The site on this flowering-plant homolog of macrophage migration inhibitory factor posed a problem of mixed chemistry. It was built largely from loops, where aromatic and aliphatic side chains lay among lysines and glycines. A nanobody had to cover the greasy patches without leaving the neighbouring polar groups unpaired.

Target sequence: MPCLNISTNVNLEGVDTSFVLSEATSTVAKLIGKPEAYVMIVLKGSVPMSFGGTEQPAAYAELVSIGGLNADVNKKLSAAISEMLETKLSIPKSRFFLKFYDTKGSFFGWNGSTF

Starting nanobody: QVQLVESGGGLVQAGGSLRLSCVVSGSINEPYIVGWYRQAPGKQRELVAAILSNGNTYYVDSVKGRFTISKDNAKKTVYLQMNSLKPEDTADYFCNLVLIESPNGQVWGQGTQVTVSS

Here is the predicted structure of the unmutated complex.
Amino acid sequence: MPCLNISTNVNLEGVDTSFVLSEATSTVAKLIGKPEAYVMIVLKGSVPMSFGGTEQPAAYAELVSIGGLNADVNKKLSAAISEMLETKLSIPKSRFFLKFYDTKGSFFGWNGSTF
Amino acid sequence: QVQLVESGGGLVQAGGSLRLSCVVSGSINEPYIVGWYRQAPGKQRELVAAILSNGNTYYVDSVKGRFTISKDNAKKTVYLQMNSLKPEDTADYFCNLVLIESPNGQVWGQGTQVTVSS
């Protein structure tokens, strides 16, 4: 039941955001081993952001998951998401932070209740 | 190892009813979701209904009021009662188990065909 929340200073006008969301959904579902039906991707553009004292293209993301996270999976997720952002949004991998949060079903609301 | 066996598919006239069954082999002592998916020819597989171990239920809008998902814990079975069937409901129906807190805790059944004639 993963949620990937991406914030970037890159302007998303003219970007095929539907394709980015779809590819991110497939990637997260595959690597965590959960159905795409329970994957959420949030993509926020034009967010004021600096990294290393500059406002050059950058991104920060958080991935919350009910299980399915470990050192090997997290390395694969970081690699795949950073590649997608570099290819689709021209964000260098060196200017992208991704934080992972593990949680329990009872701490994750959905459909008027929890998981 | 957990396995899923679907049954209850068949040919039915529009307006008719069917009840699909998904029998779960093995014991589950952790939070789970059982979902019914369907796939019509040339279309992507879609989630139709789901029931969680905590009692939370979900229905896609196109089946609300017509389909009911339920479980019988003693029989380790999840049911999909399909009423007021339409030709648009024609598809292969698949049971899916997700162990919510486990990595790669997903299991699929082999499916059961539902055909609704006009």

Both the structures and the outcomes described here were computed, not measured. Residues are numbered sequentially along each chain, not by an antibody scheme. Each trial was compared with the template, meaning the best design up to that point.

At the start, the binder's CDR3 lay against target Met1, Lys34, Pro35 and Ile66, while CDR2 met the stretch from Trp110 to Phe115. Binder Ile33 and Leu47 both touched target Tyr38.

## Trial 1

L52V with Q106M was predicted to bind better. In CDR2, Val52 kept the leucine's contact with target Phe115 and added Trp110. In CDR3, Met106 lay against target Lys34 as well as Pro35, plausibly because methionine suits the hydrocarbon stem of a lysine. Either substitution could have supplied the gain, and both entered the template.

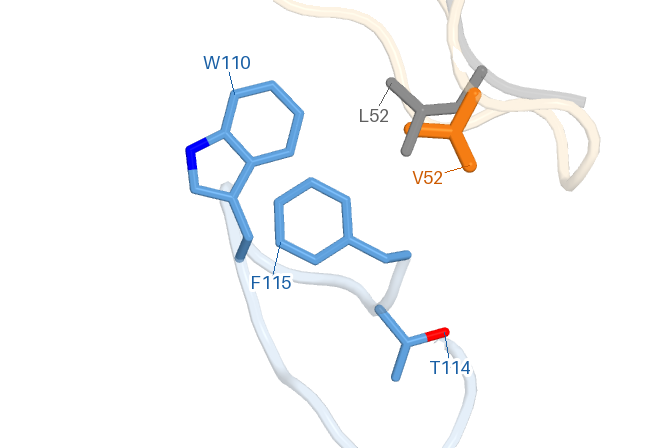
L52V beside target Trp110, Thr114 and Phe115, with the old side chain gray, the new one orange and target residues blue. These views use one predicted model apiece and draw its polar contacts as dashes; the text counts only contacts that most of the models share.

## Trial 2

N54E, L99G and I100L together were inferior by the score. Binder Asn54 had hydrogen-bonded to target Thr114, whereas glutamate found no lasting partner. In CDR3, Gly99 preserved the backbone hydrogen bond to target Lys34, but Leu100 lost both its own bond to that residue and its contact with Ile66. Even an isomer may sit differently when its branch point moves.

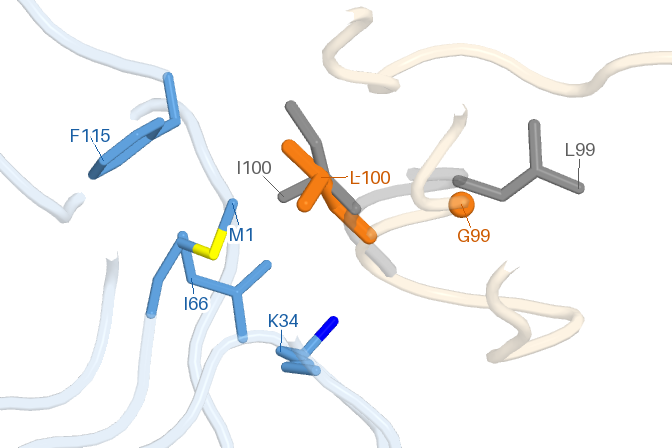
I100L and L99G with target Met1, Lys34, Ile66 and Phe115.

## Trial 3

The combination of G35F, N96M and S102Y was predicted to bind far worse. Binder Phe35, in CDR1, settled against target Tyr38, but binder Ile33 and Leu47 both lost that residue, suggesting that the new ring displaced existing packing. Met96 gave up a faint contact with target Pro35, and Tyr102 gained a backbone hydrogen bond to Lys34 without rescuing the design.

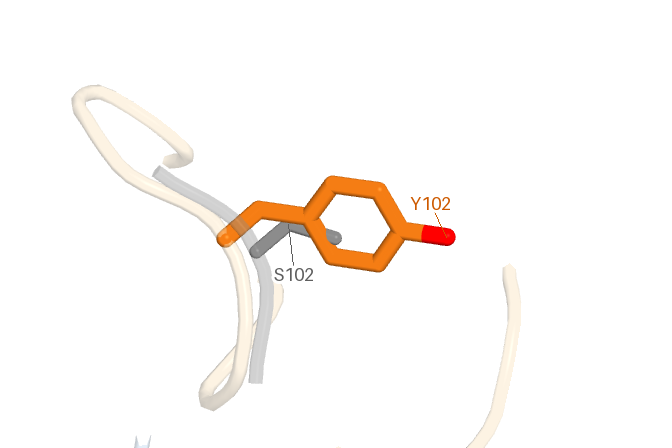
S102Y, with no target residue near enough to be drawn.

## Trial 4

N54L, P103Y and M106H were far inferior by the score. In CDR3, Tyr103 reached target Ile32, Gly68 and Val73, where proline had only grazed Gly68, and His106 added Gly33 to the methionine's contacts. Binder Leu54, however, could not reproduce the side-chain hydrogen bonding to target Thr114. That loss may have outweighed the wider packing.

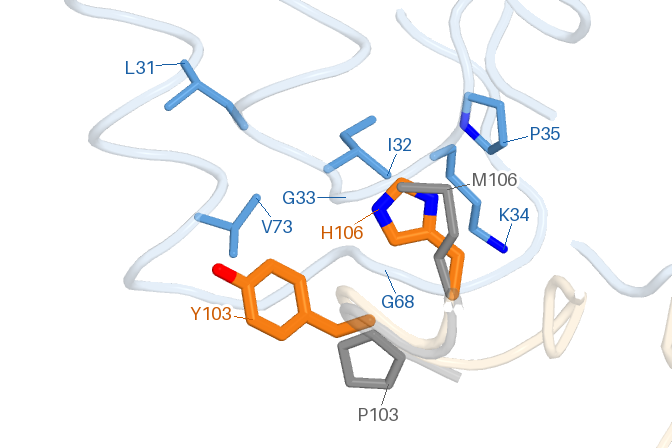
M106H and P103Y near target Ile32, Gly33, Lys34, Pro35, Gly68 and Val73.

## Trial 5

With N54E, V98L, N104G and M106F, predicted binding was far worse. Binder Glu54 again forfeited the bonds to target Thr114. Leu98 traded target Lys34 for Tyr38, and Phe106 left Lys34 and Pro35 for Gly33. Gly104 gained a backbone hydrogen bond with target Gly33, apparently too little to offset those losses.

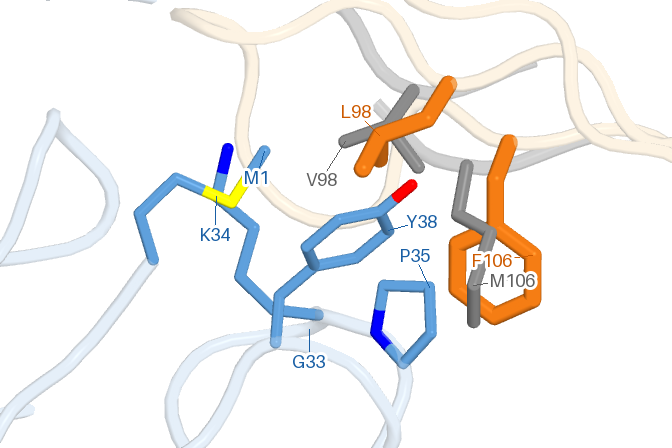
V98L and M106F with target Met1, Gly33, Lys34, Pro35 and Tyr38.

## Trial 6

G55D and V98F gave a design predicted to bind worse. Binder Phe98 retained the valine's contacts with target Met1, Lys34 and Pro35 and added Tyr38. Meanwhile, binder Ile33 and Val52 both slipped off target Trp110. Position 55 in CDR2 had no lasting target contact before or after, but replacing a glycine can strain a turn, so the fault could not be assigned to either substitution.

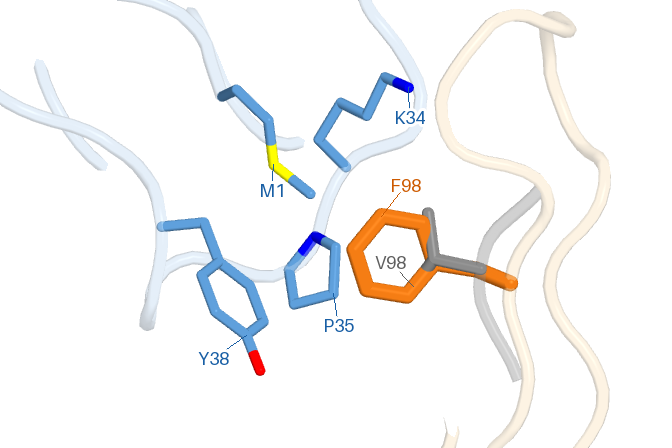
V98F among target Met1, Lys34, Pro35 and Tyr38.

## Trial 7

I33Y, N56L and I100M proved far inferior by the score. The model could not place this variant reliably, so only the old contacts offered clues. Binder Asn56 had hydrogen-bonded to target Trp110, Asn111 and Thr114, a role that a leucine side chain cannot fill. Also at risk were the packing of binder Ile33 on target Tyr38 and Trp110, and that of Ile100 on Met1, Ile66 and Phe115.

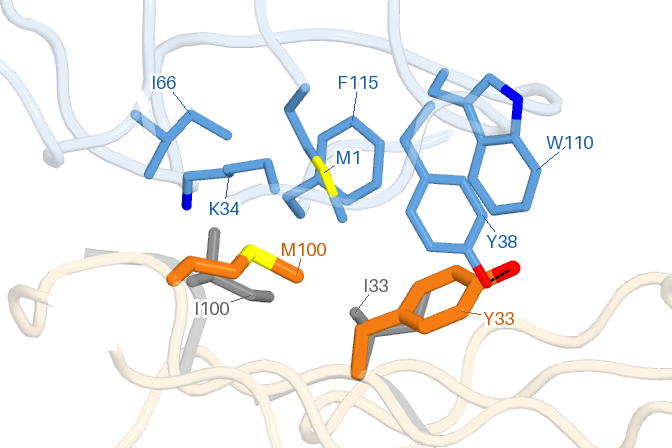
I100M and I33Y with target Met1, Lys34, Tyr38, Ile66, Trp110 and Phe115.

## Trial 8

A variant carrying I33L, Y58L, V98T and L99F was predicted to bind worse. Binder Leu33 exchanged target Trp110 for Met1, and the more polar Thr98 lost Lys34. Leu58 still met target Trp110 and added Asn111, while Phe99 kept the backbone bond to Lys34. Framework Leu47 came away from target Ala37 and Tyr38, so thinner nonpolar packing was a possible cause.

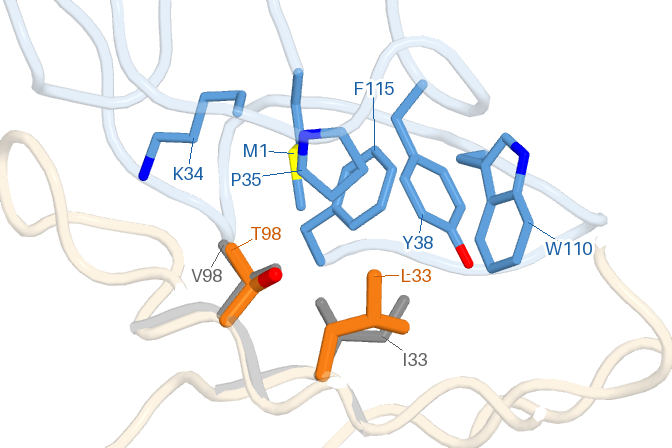
I33L and V98T near target Met1, Lys34, Pro35, Tyr38, Trp110 and Phe115.

## Trial 9

Introducing N56Y, E101Y, P103L and G105Y made the design far inferior by the score. No trustworthy binding geometry emerged. The substitutions replaced binder Asn56, with its polar network, and Glu101, which had touched target Ile66 and Lys104 and hydrogen-bonded to the backbone of target Gly105. So much added bulk may also have reshaped CDR3.

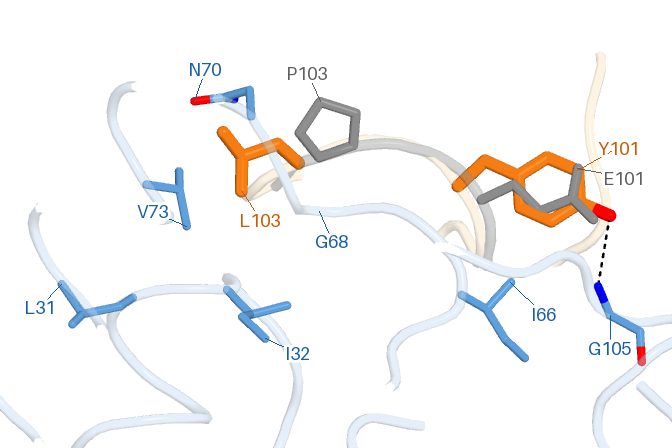
E101Y and P103L with target Ile32, Ile66, Gly68, Val73 and Gly105.

## Trial 10

V52W, V98F, L99Y and P103S were together predicted to bind better. Binder Trp52 set a broader ring against target Trp110 and Phe115, the same partners valine had used. Phe98 again added target Tyr38, although binder Ile33 and Leu47 stopped packing on it. Tyr99 kept the backbone bond to target Lys34, and Ser103 brushed Ile32, Gly33 and Gly68.

V98F had also been part of the weaker design in trial 6, so its companions evidently mattered. All four substitutions were carried into the template.

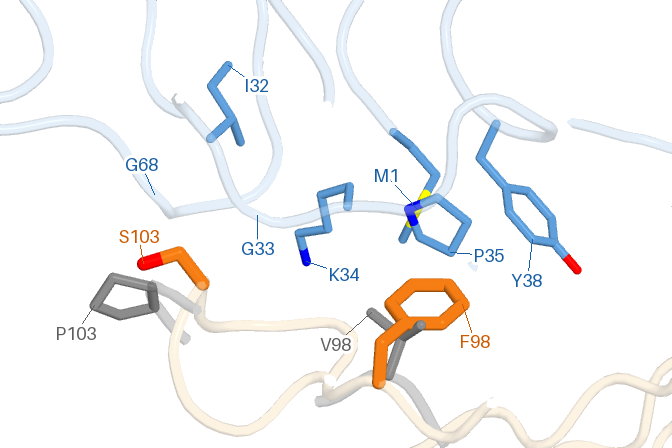
V98F and P103S beside target Met1, Ile32, Gly33, Lys34, Pro35, Tyr38 and Gly68.

## Trial 11

N96W, E101W and S102Q were predicted to bind far worse. The complex was too uncertain for new contacts to be read. Binder Asn96 had only skimmed target Pro35, but Glu101 and Ser102 had hydrogen-bonded to target Gly105 and Lys34, respectively. The bulky tryptophans may have disrupted this CDR3 arrangement.

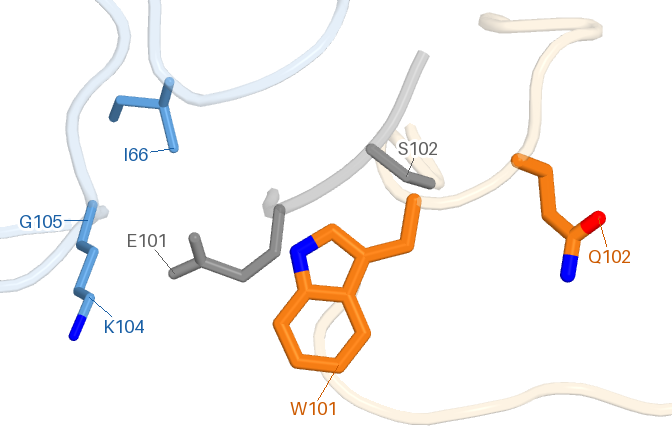
E101W and S102Q, overlaid on the template's pose, with target Ile66, Lys104 and Gly105.

## Trial 12

The set V34M, S53N and S103G was superior by the score. Neither binder position 34 in CDR1 nor 53 in CDR2 held a lasting target contact, before or after. Gly103 added only a light touch on target Lys34, and binder Ile33 stopped packing on Phe115. The contacts did not explain the gain, which may have come from loop conformation. This variant became the template.

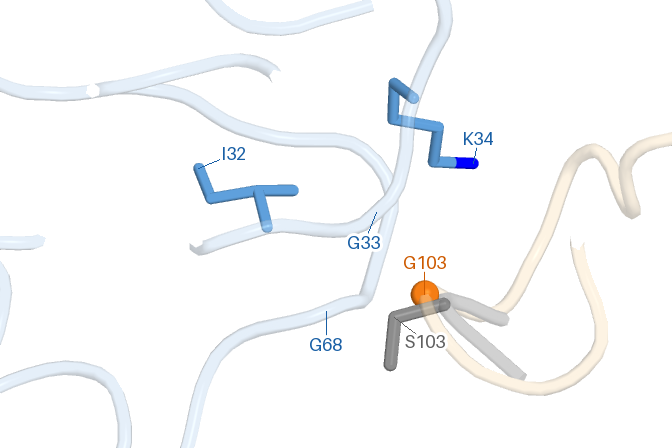
S103G near target Ile32, Gly33, Lys34 and Gly68.

## Trial 13

I33L, Y58R, F98W and S102R yielded far worse predicted binding. The model found no dependable placement. Binder Phe98 had fitted among target Met1, Lys34, Pro35 and Tyr38, where tryptophan may have been too large. Arginines also replaced Tyr58, which had covered target Trp110, and Ser102, putting positive charge near target Lys34. Binder Ile33 had been only marginally involved.

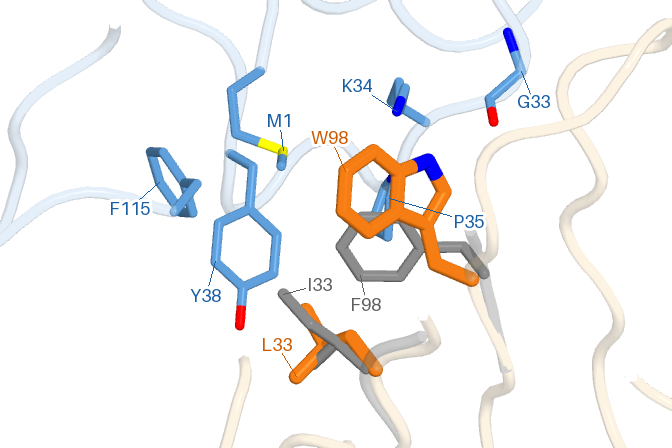
F98W and I33L, superposed on the template's pose, with target Met1, Lys34, Pro35, Tyr38 and Phe115.

## Trial 14

The pair A50M and Y99E was far inferior by the score, and its binding mode was left unresolved. Binder Ala50, in CDR2, had just reached target Tyr38, perhaps leaving little room for methionine. Tyr99 had bonded to target Lys34 through its backbone, so a glutamate there offered no assured salt bridge.

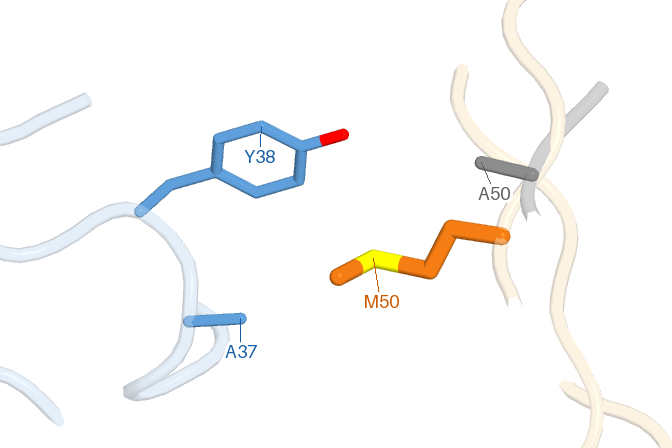
A50M beside target Ala37 and Tyr38.

## Trial 15

Y58R with G103E was predicted to bind far worse. Binder Arg58 kept the tyrosine's contacts with target Trp110 and Asn111 and even added a hydrogen bond to Ser113. Glu103, however, drew away from target Gly33 and Lys34, and neighbouring Ser102 lost its backbone bond to Lys34. A shifted CDR3 tip or the loss of the aromatic ring could have been responsible.

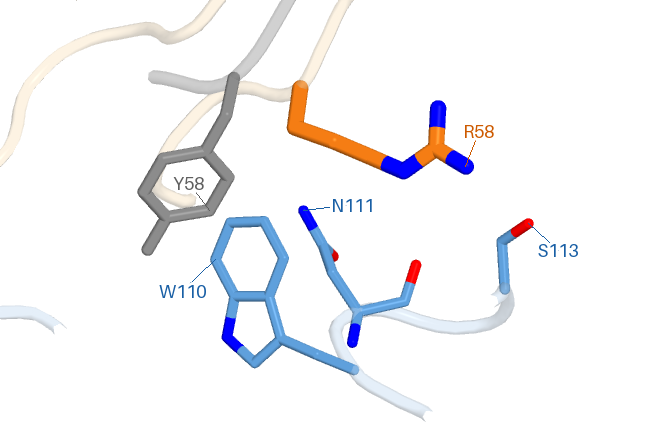
Y58R with target Trp110, Asn111 and Ser113.

## Trial 16

By the score, S102Q with M106D was inferior. Binder Gln102 lost the backbone bond to target Lys34 and made only glancing contacts. Asp106 kept target Pro35 but gave up Gly33 and Lys34, forming no salt bridge with the lysine. A new backbone bond between binder Gly105 and target Gly33 apparently did not compensate.

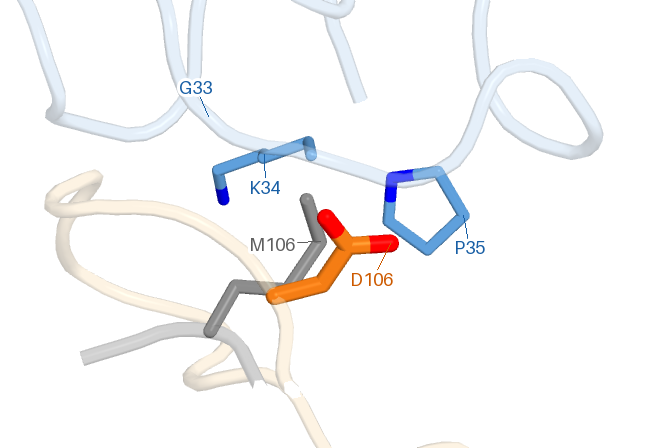
M106D near target Gly33, Lys34 and Pro35.

## Trial 17

F98H, I100F and M106S were predicted to bind far worse. Binder His98 hydrogen-bonded to target Lys34 but lost Met1 and Tyr38. Phe100 traded target Phe115 for Ile66, and little Ser106 scarcely reached Pro35. Binder positions 99, 100 and 102 all lost their backbone bonds to target Lys34, suggesting that CDR3 had moved out of register.

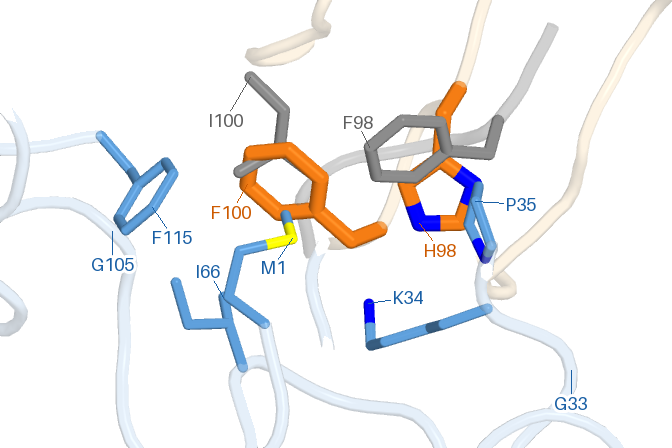
F98H and I100F with target Met1, Lys34, Pro35, Ile66 and Phe115.

## Trial 18

I33F, Y99T and S102W came out far inferior by the score. No reliable complex was obtained. Binder Ile33 had lightly touched target Tyr38 and Phe115, while Tyr99 and Ser102 had both bonded to Lys34 through their backbones. Such bonds depend on loop shape, which these changes in size and branching may have disturbed.

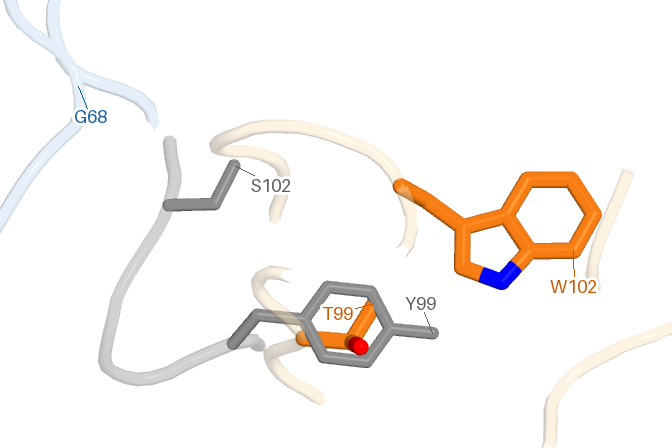
S102W and Y99T, laid over the template's pose, near target Gly68.

## What the predictions favored

The best design was the template from trial 12. It carried V34M, L52W, S53N, V98F, L99Y, P103G and Q106M, had a confidently modelled interface, and was predicted to bind far better than the starting nanobody.

Final nanobody: QVQLVESGGGLVQAGGSLRLSCVVSGSINEPYIMGWYRQAPGKQRELVAAIWNNGNTYYVDSVKGRFTISKDNAKKTVYLQMNSLKPEDTADYFCNLFYIESGNGMVWGQGTQVTVSS

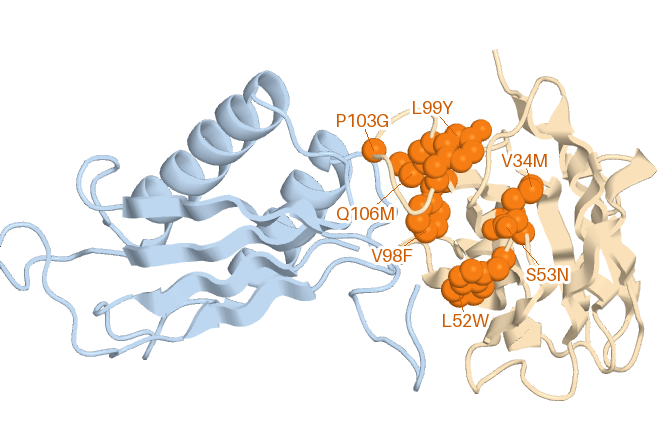
The final complex, with the target pale blue, the binder pale orange and side chains that differ from the start as orange spheres.

No substitution was tested alone, so these preferences are inferences. The predictions favored nonpolar cover over the target's Met1, Lys34, Pro35 and Tyr38, supplied by an aromatic Phe98, a branched Ile100 and a flexible Met106, with framework Tyr37 and Leu47 resting on target Pro35 and Ala37. Over target Trp110 and Phe115, they favored the aromatic binder residues Trp52 and Tyr58.

The favored polar contacts relied on backbone. Binder Tyr99, Ile100 and Ser102 held target Lys34 through their main chains, and Glu101 bonded to the main chain of target Gly105. Small residues at binder positions 102 and 103 accompanied this arrangement.

The predictions disfavored variants that replaced binder Asn54, Asn56 or Glu101, put bulk at binder positions 35, 50 or 96, or offered target Lys34 an acidic neighbour in place of packing. New contacts generally did not pay when established packing or the backbone grip on Lys34 was lost.